Interviewer: What surface of the target does the binder cover?

Designer: The target is a LUD domain-containing protein from Oleiphilus sp. HI0079. Our 65-residue minibinder lies across a helix near its N-terminus, a patch of phenylalanines, and an exposed strand edge with its flanking loops. All structures and binding outcomes here are computed predictions, with no assay behind them.

Interviewer: The target sequence is: MTDSAKQHILGNLRRAKAKSASQRGSTIPDNTARQPDIALFKQLLRQNHAEVHEVTEEHLGTSIDEWLNTEQLKGAVAVAEHPDLTDLKLQLTDDLSLVDIGALDKTVLFDTVTLSICFADGGVADKGALIVKANAQQPRSLSLVPPISILVIKKHTILDSLTSAFDSSLFDPQTLPSNLVFISGPSKTADIQQTLAYGAHGPKRLIVFLLT

The binder starts as: MSVEERAERIAREIMRENPNIEEFEIEVEGYNVYARRKERGGKTYALIFVKPKDDNITFVYIRQL

The predicted pose of the binder on its target:
């Protein structure tokens, strides 16, 4: 990257949307003013070709098992070690080929894992987007590299807008990892030429389990 | 260095060099980049959103300025 490219961008920025700090809103609880539009959340995801299923926490395991039974998968399944997925492995059928996240390396992830099951720590309703935090128990690549990605999300963590998400504890830099991902559907392009951390470019199928 | 990583660096440097800019949108090598400030605990952070055009994945970075 050259310094001239940077200076060109800076010139364009001075003409574009710059806003003063005095226009920044307060962190007001949104429960009294705005409610997330869950129907819009699901609609936007489905318009981007995600599959969306509403289930209770009690039935998550059996619902995933039923989904897996209708699919003829070859390869391994990787379940994130997210705190909200702690009991999921116990609820899944014994006939799955599960990969231990602690033993996950680049070759296994790229060549062997066909399905990941991860947890989304929030969502943005008016964008149809899931928010996935990256850490050692749920690496950023885990929800992106396997061709099939299951994301589990609790309904109450969905916020109405990106502005509400910015003002929430979800974006508290003192408690968050330095990286996270917004996922609003399966990847639209299979021919991405640039590599994102070893050529990652998002899943071919996205299945969302919305916990009610 | 990937395009995504270059885009994040450019946005972070713009935020550091221009403390009166609250938020901005730019395009870097086919990626849409949105950045904004967030104040927390007496410190200033950049929230940087890097999205490949025509895709459903957005990479998000949180960086202390």
């Amino acid at each position: 990257m050259t310094d001239s490219a940077k200076q060109h961008i800076l010139g364009n920025l001075r003409r574009a949307k710059a806003k003063s700090a005095s226009q920044r809103g307060s962190t007001i609880p949104d429960n009294t003013a705005r409610q997330p539009d869950i129907a819009l959340f699901k609609q936007l995801l489905r318009q981007n070709h995600a599959e969306v299923h509403e289930v209770t926490e009690e039935h998550l395991g059996t619902s995933i098992d039923e989904w897996l039974n209708t699919e003829q998968l070859k390869g391994a399944v990787a379940v994130a070690e997210h705190p909200d997925l702690t009991d999921l492995k116990l609820q899944l059928t014994d006939d799955l080929s599960l990969v231990d996240i602690g033993a996950l390396d680049k070759t296994v992830l790229f060549d062997t894992v066909t399905l990941s099951i991860c947890f989304a720590d929030g969502g943005v309703a008016d964008k149809g987007a899931l928010i996935v935090k990256a850490n050692a128990q749920q690496p950023r690549s885990l929800s992106l590299v396997p061709p099939i990605s299951i994301l589990v999300i609790k309904k109450h963590t969905i916020l109405d807008s990106l502005t509400s998400a910015f003002d929430s504890s979800l974006f508290d830099p003192q408690t968050l990892p330095s990286n996270l991902v917004f996922i609003s559907g399966p990847s639209k392009t299979a021919d991405i030429q640039q590599t994102l951390a070893y050529g990652a470019h998002g899943p071919k199928r996205l299945i969302v389990f919305l916990l009610t | 260095m990937s395009v995504e990583e270059r885009a994040e660096r450019i946005a972070r440097e713009i935020m550091r060099e221009n403390p009166n800019i609250e938020e901005f949108e730019i395009e870097v090598e086919g990626y849409n980049v949105y950045a904004r400030r967030k104040e927390r605990g007496g410190k200033t952070y950049a929230l940087i959103f890097v999205k490949p055009k025509d895709d459903n994945i957005t990479f998000v970075y949180i960086r202390q300025l």

That is our working design until something improves on it. Does the N56I variant bind less well?

Designer: Yes, it is predicted to bind less well, so we keep Asn56. This binder loop residue hydrogen-bonds to the target's Ser184 and the backbone of Pro186. Isoleucine keeps the backbone pairing with Ser184 but loses the other bonds, along with contact to Asn48 and Lys188. The binder's neighboring Asp55 also lets go of Ser187. This target loop seems to need a polar partner.

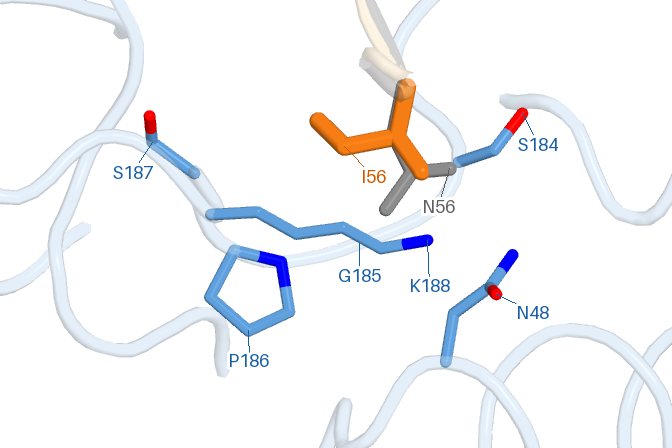
N56I beside target Asn48 and Ser184 to Lys188, with the old side chain gray, the new one orange and target residues blue. Each close-up shows one of several predicted models, with close polar atoms joined by dashes; some don't hold up in repeat predictions, and the text doesn't count them.

Interviewer: True or false: V28I would favor binding.

Designer: False; predicted binding is unaffected. Val28, in the binder's first strand, only grazes the target's Ile9. The larger isoleucine rests against it, but that added contact earns it no place in the working design.

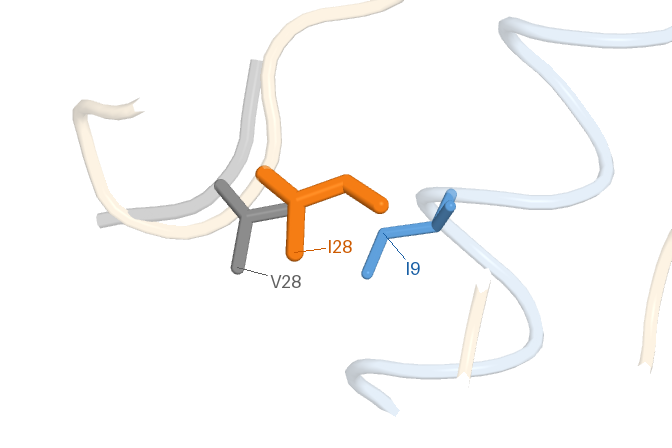
V28I with target Ile9.

Interviewer: Could E17D boost binding?

Designer: No, it is expected to stay level. Glu17, in the binder's helix, forms a salt bridge with the target's Lys6. Aspartate has the same charge on a shorter arm and hardly reaches it. That bridge appears dispensable, though we keep glutamate.

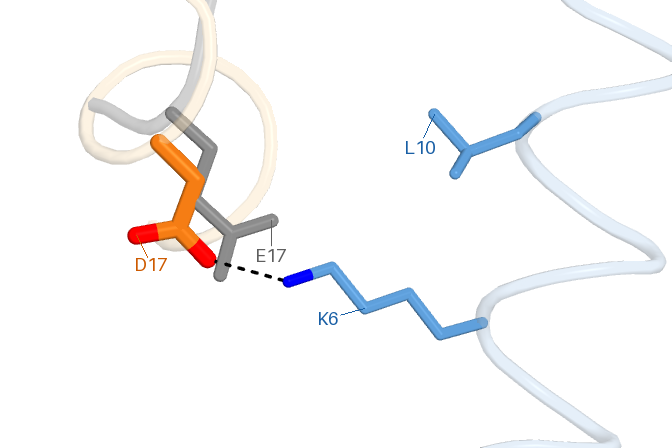
E17D near target Lys6 and Leu10.

Interviewer: Which direction does binding move with I14L?

Designer: Nowhere; the prediction stays flat. Ile14, also in the binder's helix, meets the target's Leu10 and Leu13, while leucine holds only Leu13. Either hydrophobic shape seems adequate, and isoleucine stays.

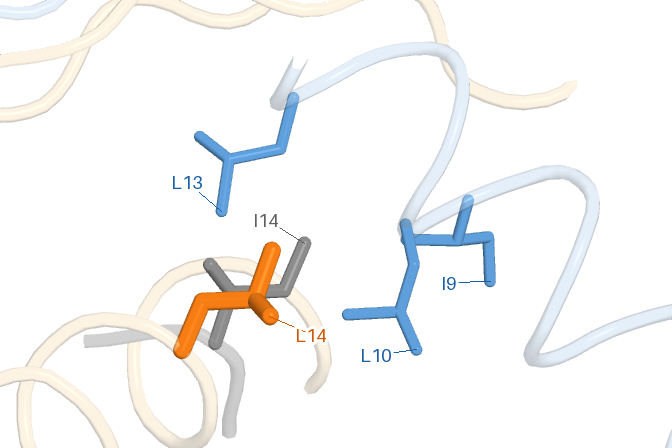
I14L facing target Ile9, Leu10 and Leu13.

Interviewer: What is the net effect of L47I?

Designer: A net gain in predicted binding, making this the working design. Position 47, in the binder's third strand, lies against the target's Phe166 and Phe171 both before and after. A few hydrophobic contacts elsewhere actually disappear, so the contacts don't explain the gain. Isoleucine branches close to the backbone and generally suits strands, so it may steady this one against the rings.

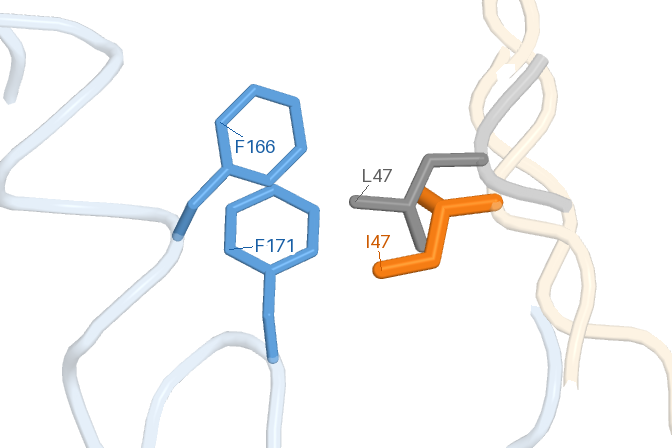
L47I against target Phe166 and Phe171.

Interviewer: With Ile47 in place, does the N20D variant bind less well?

Designer: No, just as well in the prediction. The binder's loop residue Asn20 has no lasting partner on the target, whereas aspartate forms a salt bridge with Lys17. Water may compete too well for those charges to leave any benefit. We keep asparagine.

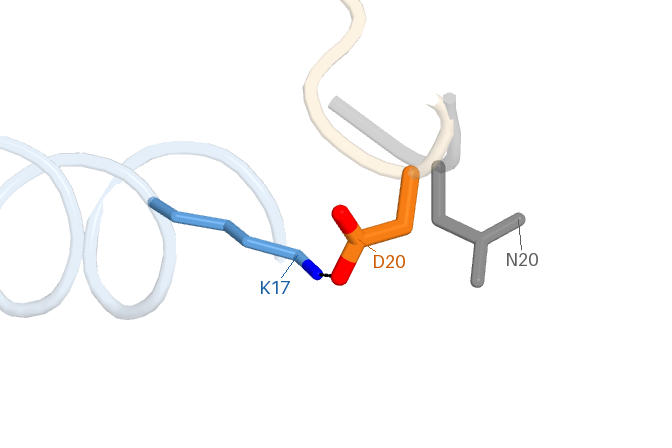
N20D with target Lys17.

Interviewer: True or false: Y61D would favor binding.

Designer: False; computed binding is about the same. Tyr61, in the binder's fourth strand, leans on the target's Asn179. Aspartate only brushes Arg140, Ser178 and Asn179, forming no salt bridge with the arginine. The ring seems unnecessary, but replacing it offers nothing, so it remains.

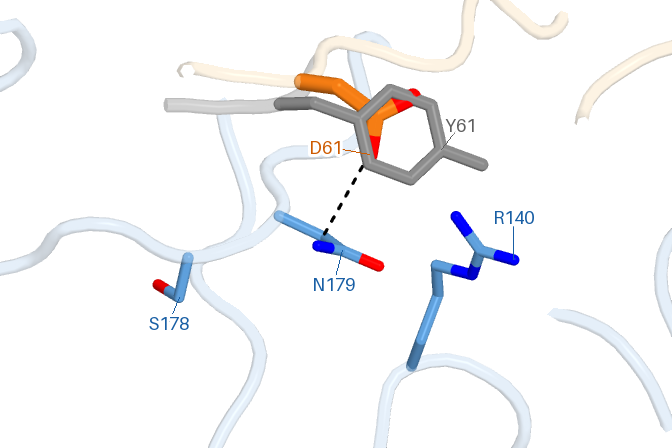
Y61D near target Arg140, Ser178 and Asn179.

Interviewer: Could R40S strengthen binding?

Designer: No, it likely stays level in the model. Arg40, in the binder's second strand, makes a salt bridge with the target's Asp172 and lies along Pro173 and Gln174. Serine hydrogen-bonds to Asp172 and still meets Pro173, while the binder's Tyr45 picks up a bond to Gln174. Those replacements may compensate. Arginine stays.

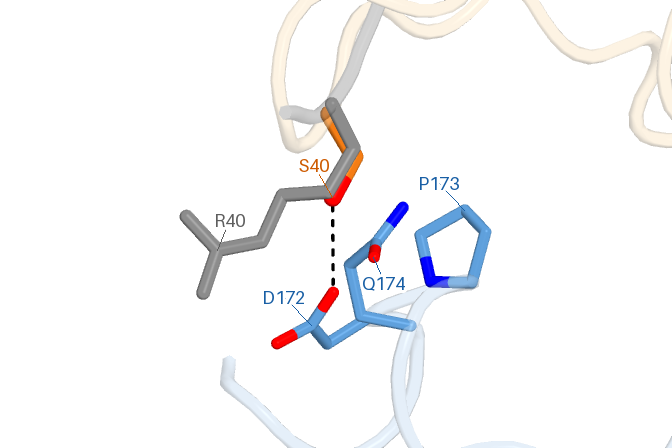
R40S beside target Asp172, Pro173 and Gln174.

Interviewer: Which way does binding move with D54G?

Designer: Predicted binding stays flat. Asp54, in the binder loop before the fourth strand, has only marginal contact with the target's Lys188, as does glycine. There seems little to lose by removing this side chain, and the working design is unchanged.

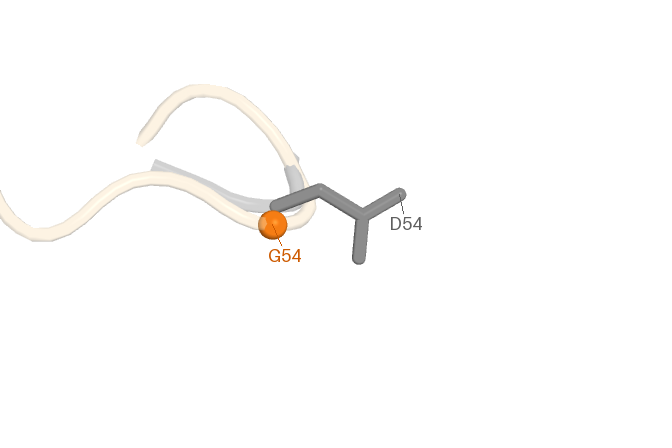
D54G, with no target residue close enough to be drawn.

Interviewer: What is the net effect of K38L?

Designer: No net effect is predicted. Lys38, in the binder's second strand, hydrogen-bonds to the target backbone at Phe166 and Phe171. Leucine cannot do that, and the binder's Arg40 loses its salt bridge too. Backbone bonds appear elsewhere, from binder residues 20, 22 and 23 to the target's Lys17 and Lys19, perhaps offsetting the losses. We keep lysine.

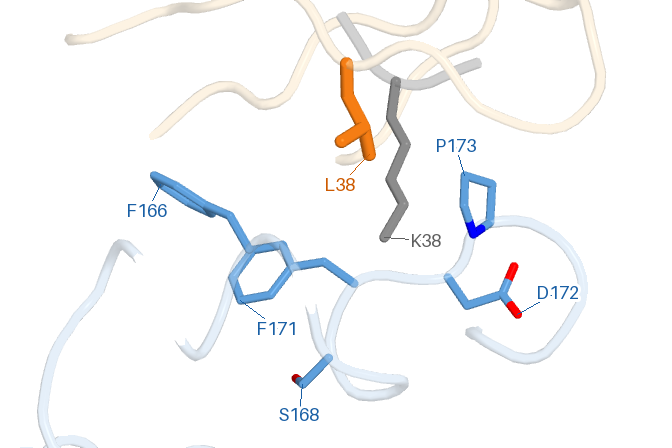
K38L near target Phe166, Phe171 and Pro173.

Interviewer: Does the F24M variant bind less well?

Designer: No, it is modelled to bind just as well. In the working design, Phe24 of the binder's first strand makes no consistent target contact. Flexible methionine reaches the target's Leu13 and Ala16, but without a benefit, so it is not adopted.

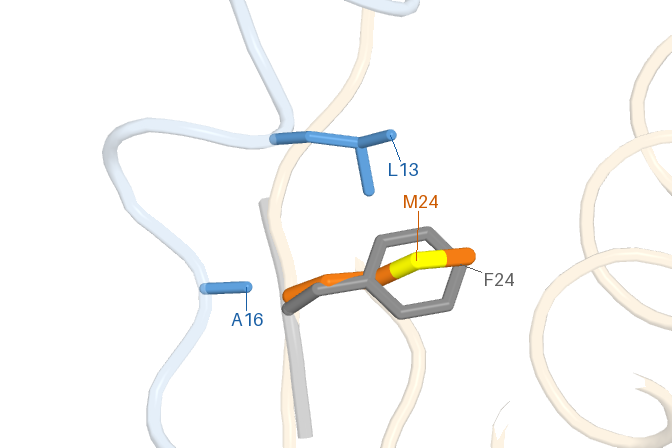
F24M with target Leu13 and Ala16.

Interviewer: True or false: F49D/D55S would favor binding.

Designer: False; predicted binding is essentially unchanged. Phe49, in the binder's third strand, sits among the target's Leu162, Phe171 and Phe182, and aspartate gives up those contacts. In the binder loop, serine loses Asp55's hydrogen bonds to the target's Ser187, His201 and Lys188 backbone. The binder's Lys38 and Arg40 find new partners, including Asp167 for the lysine, but the contacts don't really explain why such losses are tolerated. Neither mutation is kept.

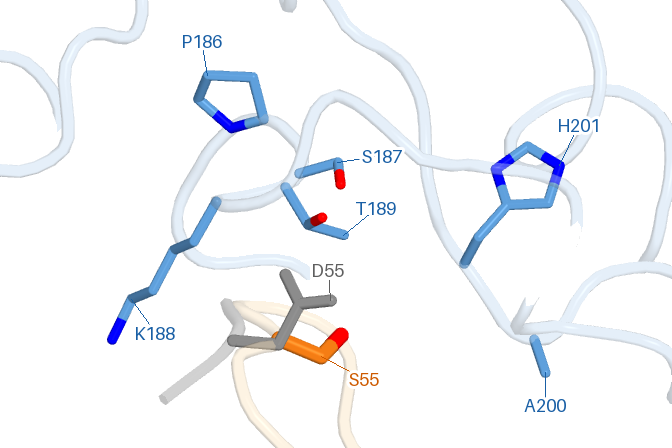
D55S beside target Ser187, Lys188, Thr189 and His201.

Interviewer: Could F24V/D54E boost binding?

Designer: No, it is expected to hold level. Valine at binder position 24 gains contact with the target's Leu13, while glutamate at 54 merely skims Lys188 and Thr189, little more than aspartate does. We leave both aside.

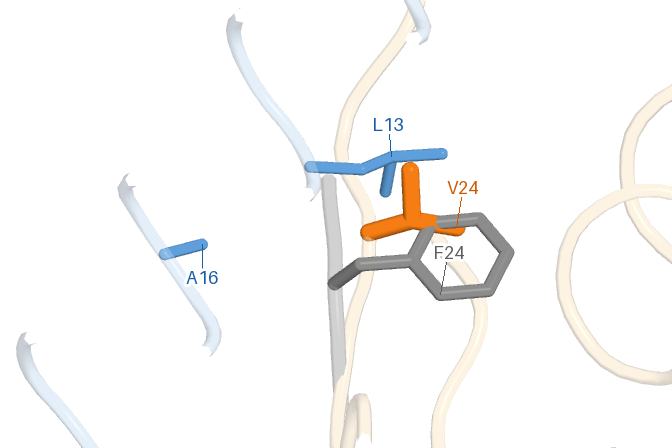
F24V with target Leu13 and Ala16.

Interviewer: Which direction does binding move with F24V alone?

Designer: Nowhere, according to the prediction. This time valine only grazes the target's Arg15 and Ala16, so its contact with Leu13 is not dependable. Phenylalanine, methionine and valine appear interchangeable here, and Phe24 stays.

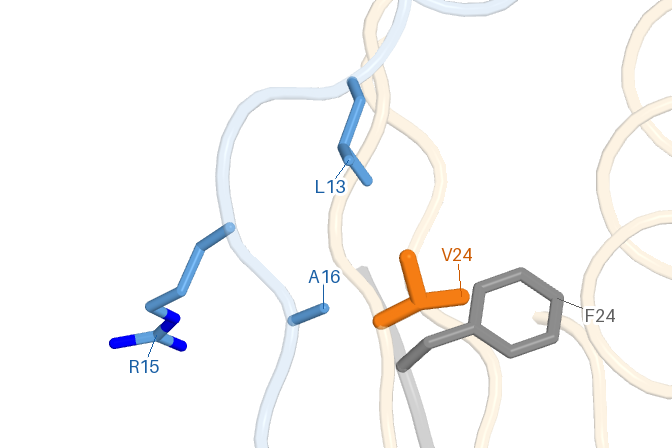
F24V near target Leu13, Arg15 and Ala16.

Interviewer: What is the net effect of D54Y/F59Y?

Designer: A net loss in predicted binding, so both are dropped. Tyrosine at binder position 54 remains at the fringe of the target's Lys188 and Thr189. Phe59, in the binder's fourth strand, contacts the target's Arg140 and Ala200, while tyrosine retains only Arg140. The added hydroxyl may fit poorly there, or a bulky residue may disturb the loop at 54. This pair cannot tell us which.

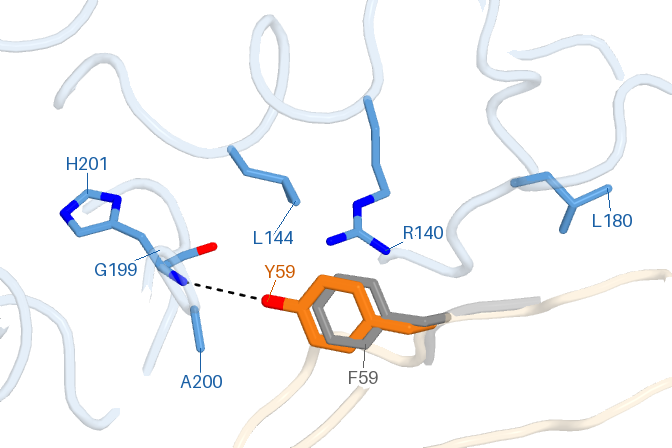
F59Y among target Arg140, Leu144, Leu180 and Ala200.

Interviewer: Does the D55E variant bind less well?

Designer: No, just as well by the computation. Glutamate preserves the binder's hydrogen bonds to the target's Ser187 and Lys188 backbone, and trades His201 for Thr189. The target loop seems to offer enough partners for either length of acid. Asp55 remains.

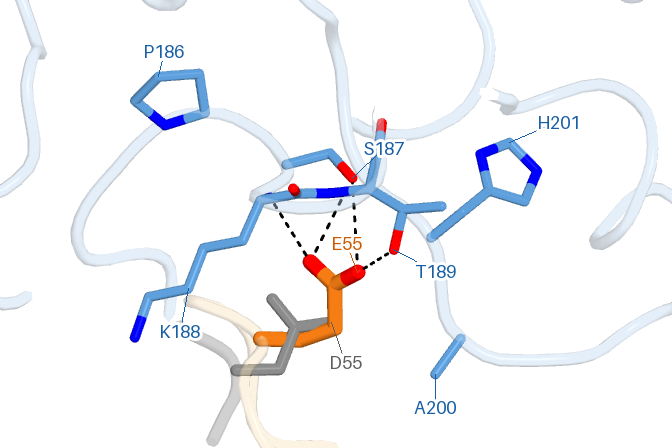
D55E beside target Ser187, Lys188, Thr189 and His201.

Interviewer: True or false: D54E alone would favor binding.

Designer: False; no change is predicted. Even with its longer reach, glutamate makes only the same faint contact with the target's Lys188. We keep Asp54.

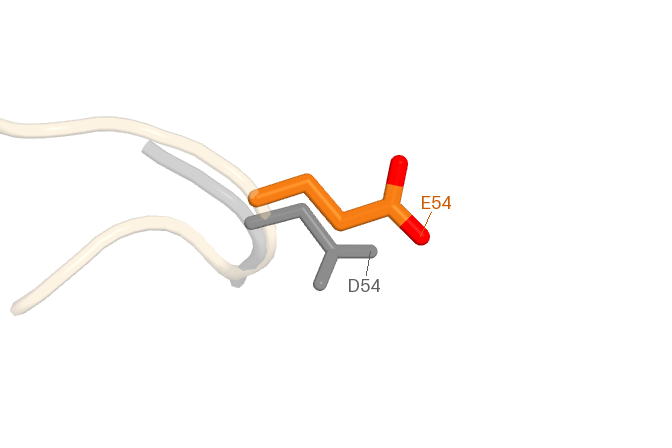
D54E, with no target residue near enough to be drawn.

Interviewer: Could T58S/F59L strengthen binding?

Designer: Yes, it is predicted to, and both mutations enter the working design. In the binder's fourth strand, serine preserves Thr58's backbone pairing with the target's Phe182. Leucine keeps Phe59's contact with Arg140 and loses Ala200. Along the same strand, the binder's Ile57 gains contact with Ser187, and Ile62 with Phe171, though some contacts elsewhere fade. Smaller side chains may let the strand settle better, but neither mutation can take the credit alone. Since both tyrosine and leucine lose Ala200, that contact by itself cannot explain their pairs' opposite outcomes.

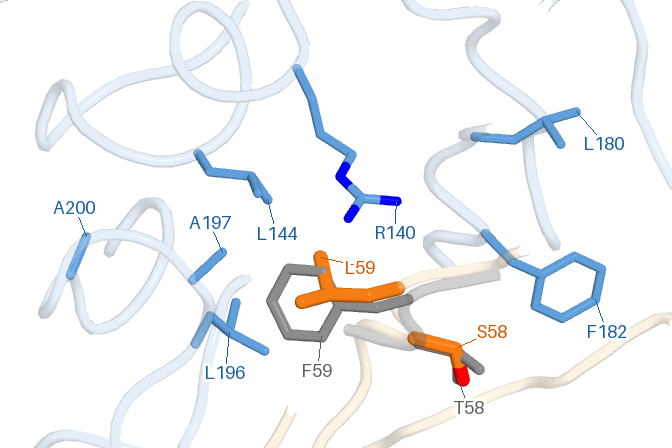
T58S/F59L near target Arg140, Leu144, Leu180 and Phe182.

Interviewer: Which design comes out best overall?

Designer: The one carrying L47I/T58S/F59L. It is predicted to bind far better than the starting design, and its modelled interface is confident.

Its sequence is: MSVEERAERIAREIMRENPNIEEFEIEVEGYNVYARRKERGGKTYAIIFVKPKDDNISLVYIRQL

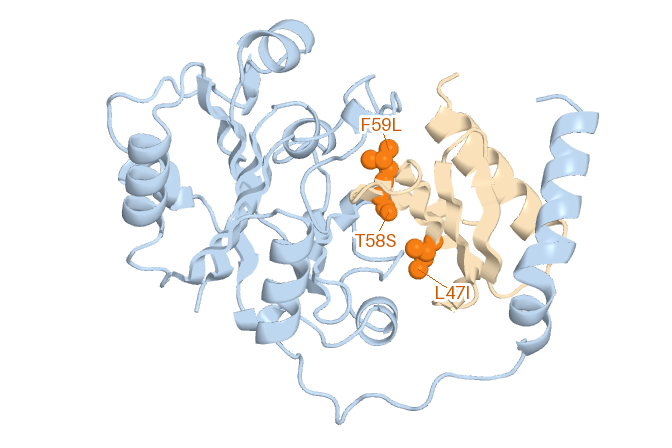
The final complex, with the target pale blue, the binder pale orange and the side chains changed by L47I/T58S/F59L as orange spheres.

Interviewer: So what does this target want from a binder?

Designer: The predictions favor a strand that pairs with its exposed edge, with binder positions 58, 60 and 62 bonding backbone to backbone with the target's Phe182, Leu180 and Ser178. On that strand they favor serine at 58 together with leucine at 59. Just before it, they favor asparagine at 56, whose polar side chain can bond to the target backbone at Pro186.

Over the target's Phe166 and Phe171, they prefer isoleucine to leucine at binder position 47. The binder's Phe49 covers that patch too, although its loss is tolerated alongside D55S. Hydrophobic residues such as the binder's Ile10, Ile14 and Ile26 cover the target's N-terminal helix, where extra contact brings no predicted gain. Nor does adding or removing individual salt bridges seem to matter much. The changes to avoid, on these predictions, are a hydrophobic replacement like isoleucine at 56 and the pair of tyrosines at 54 and 59.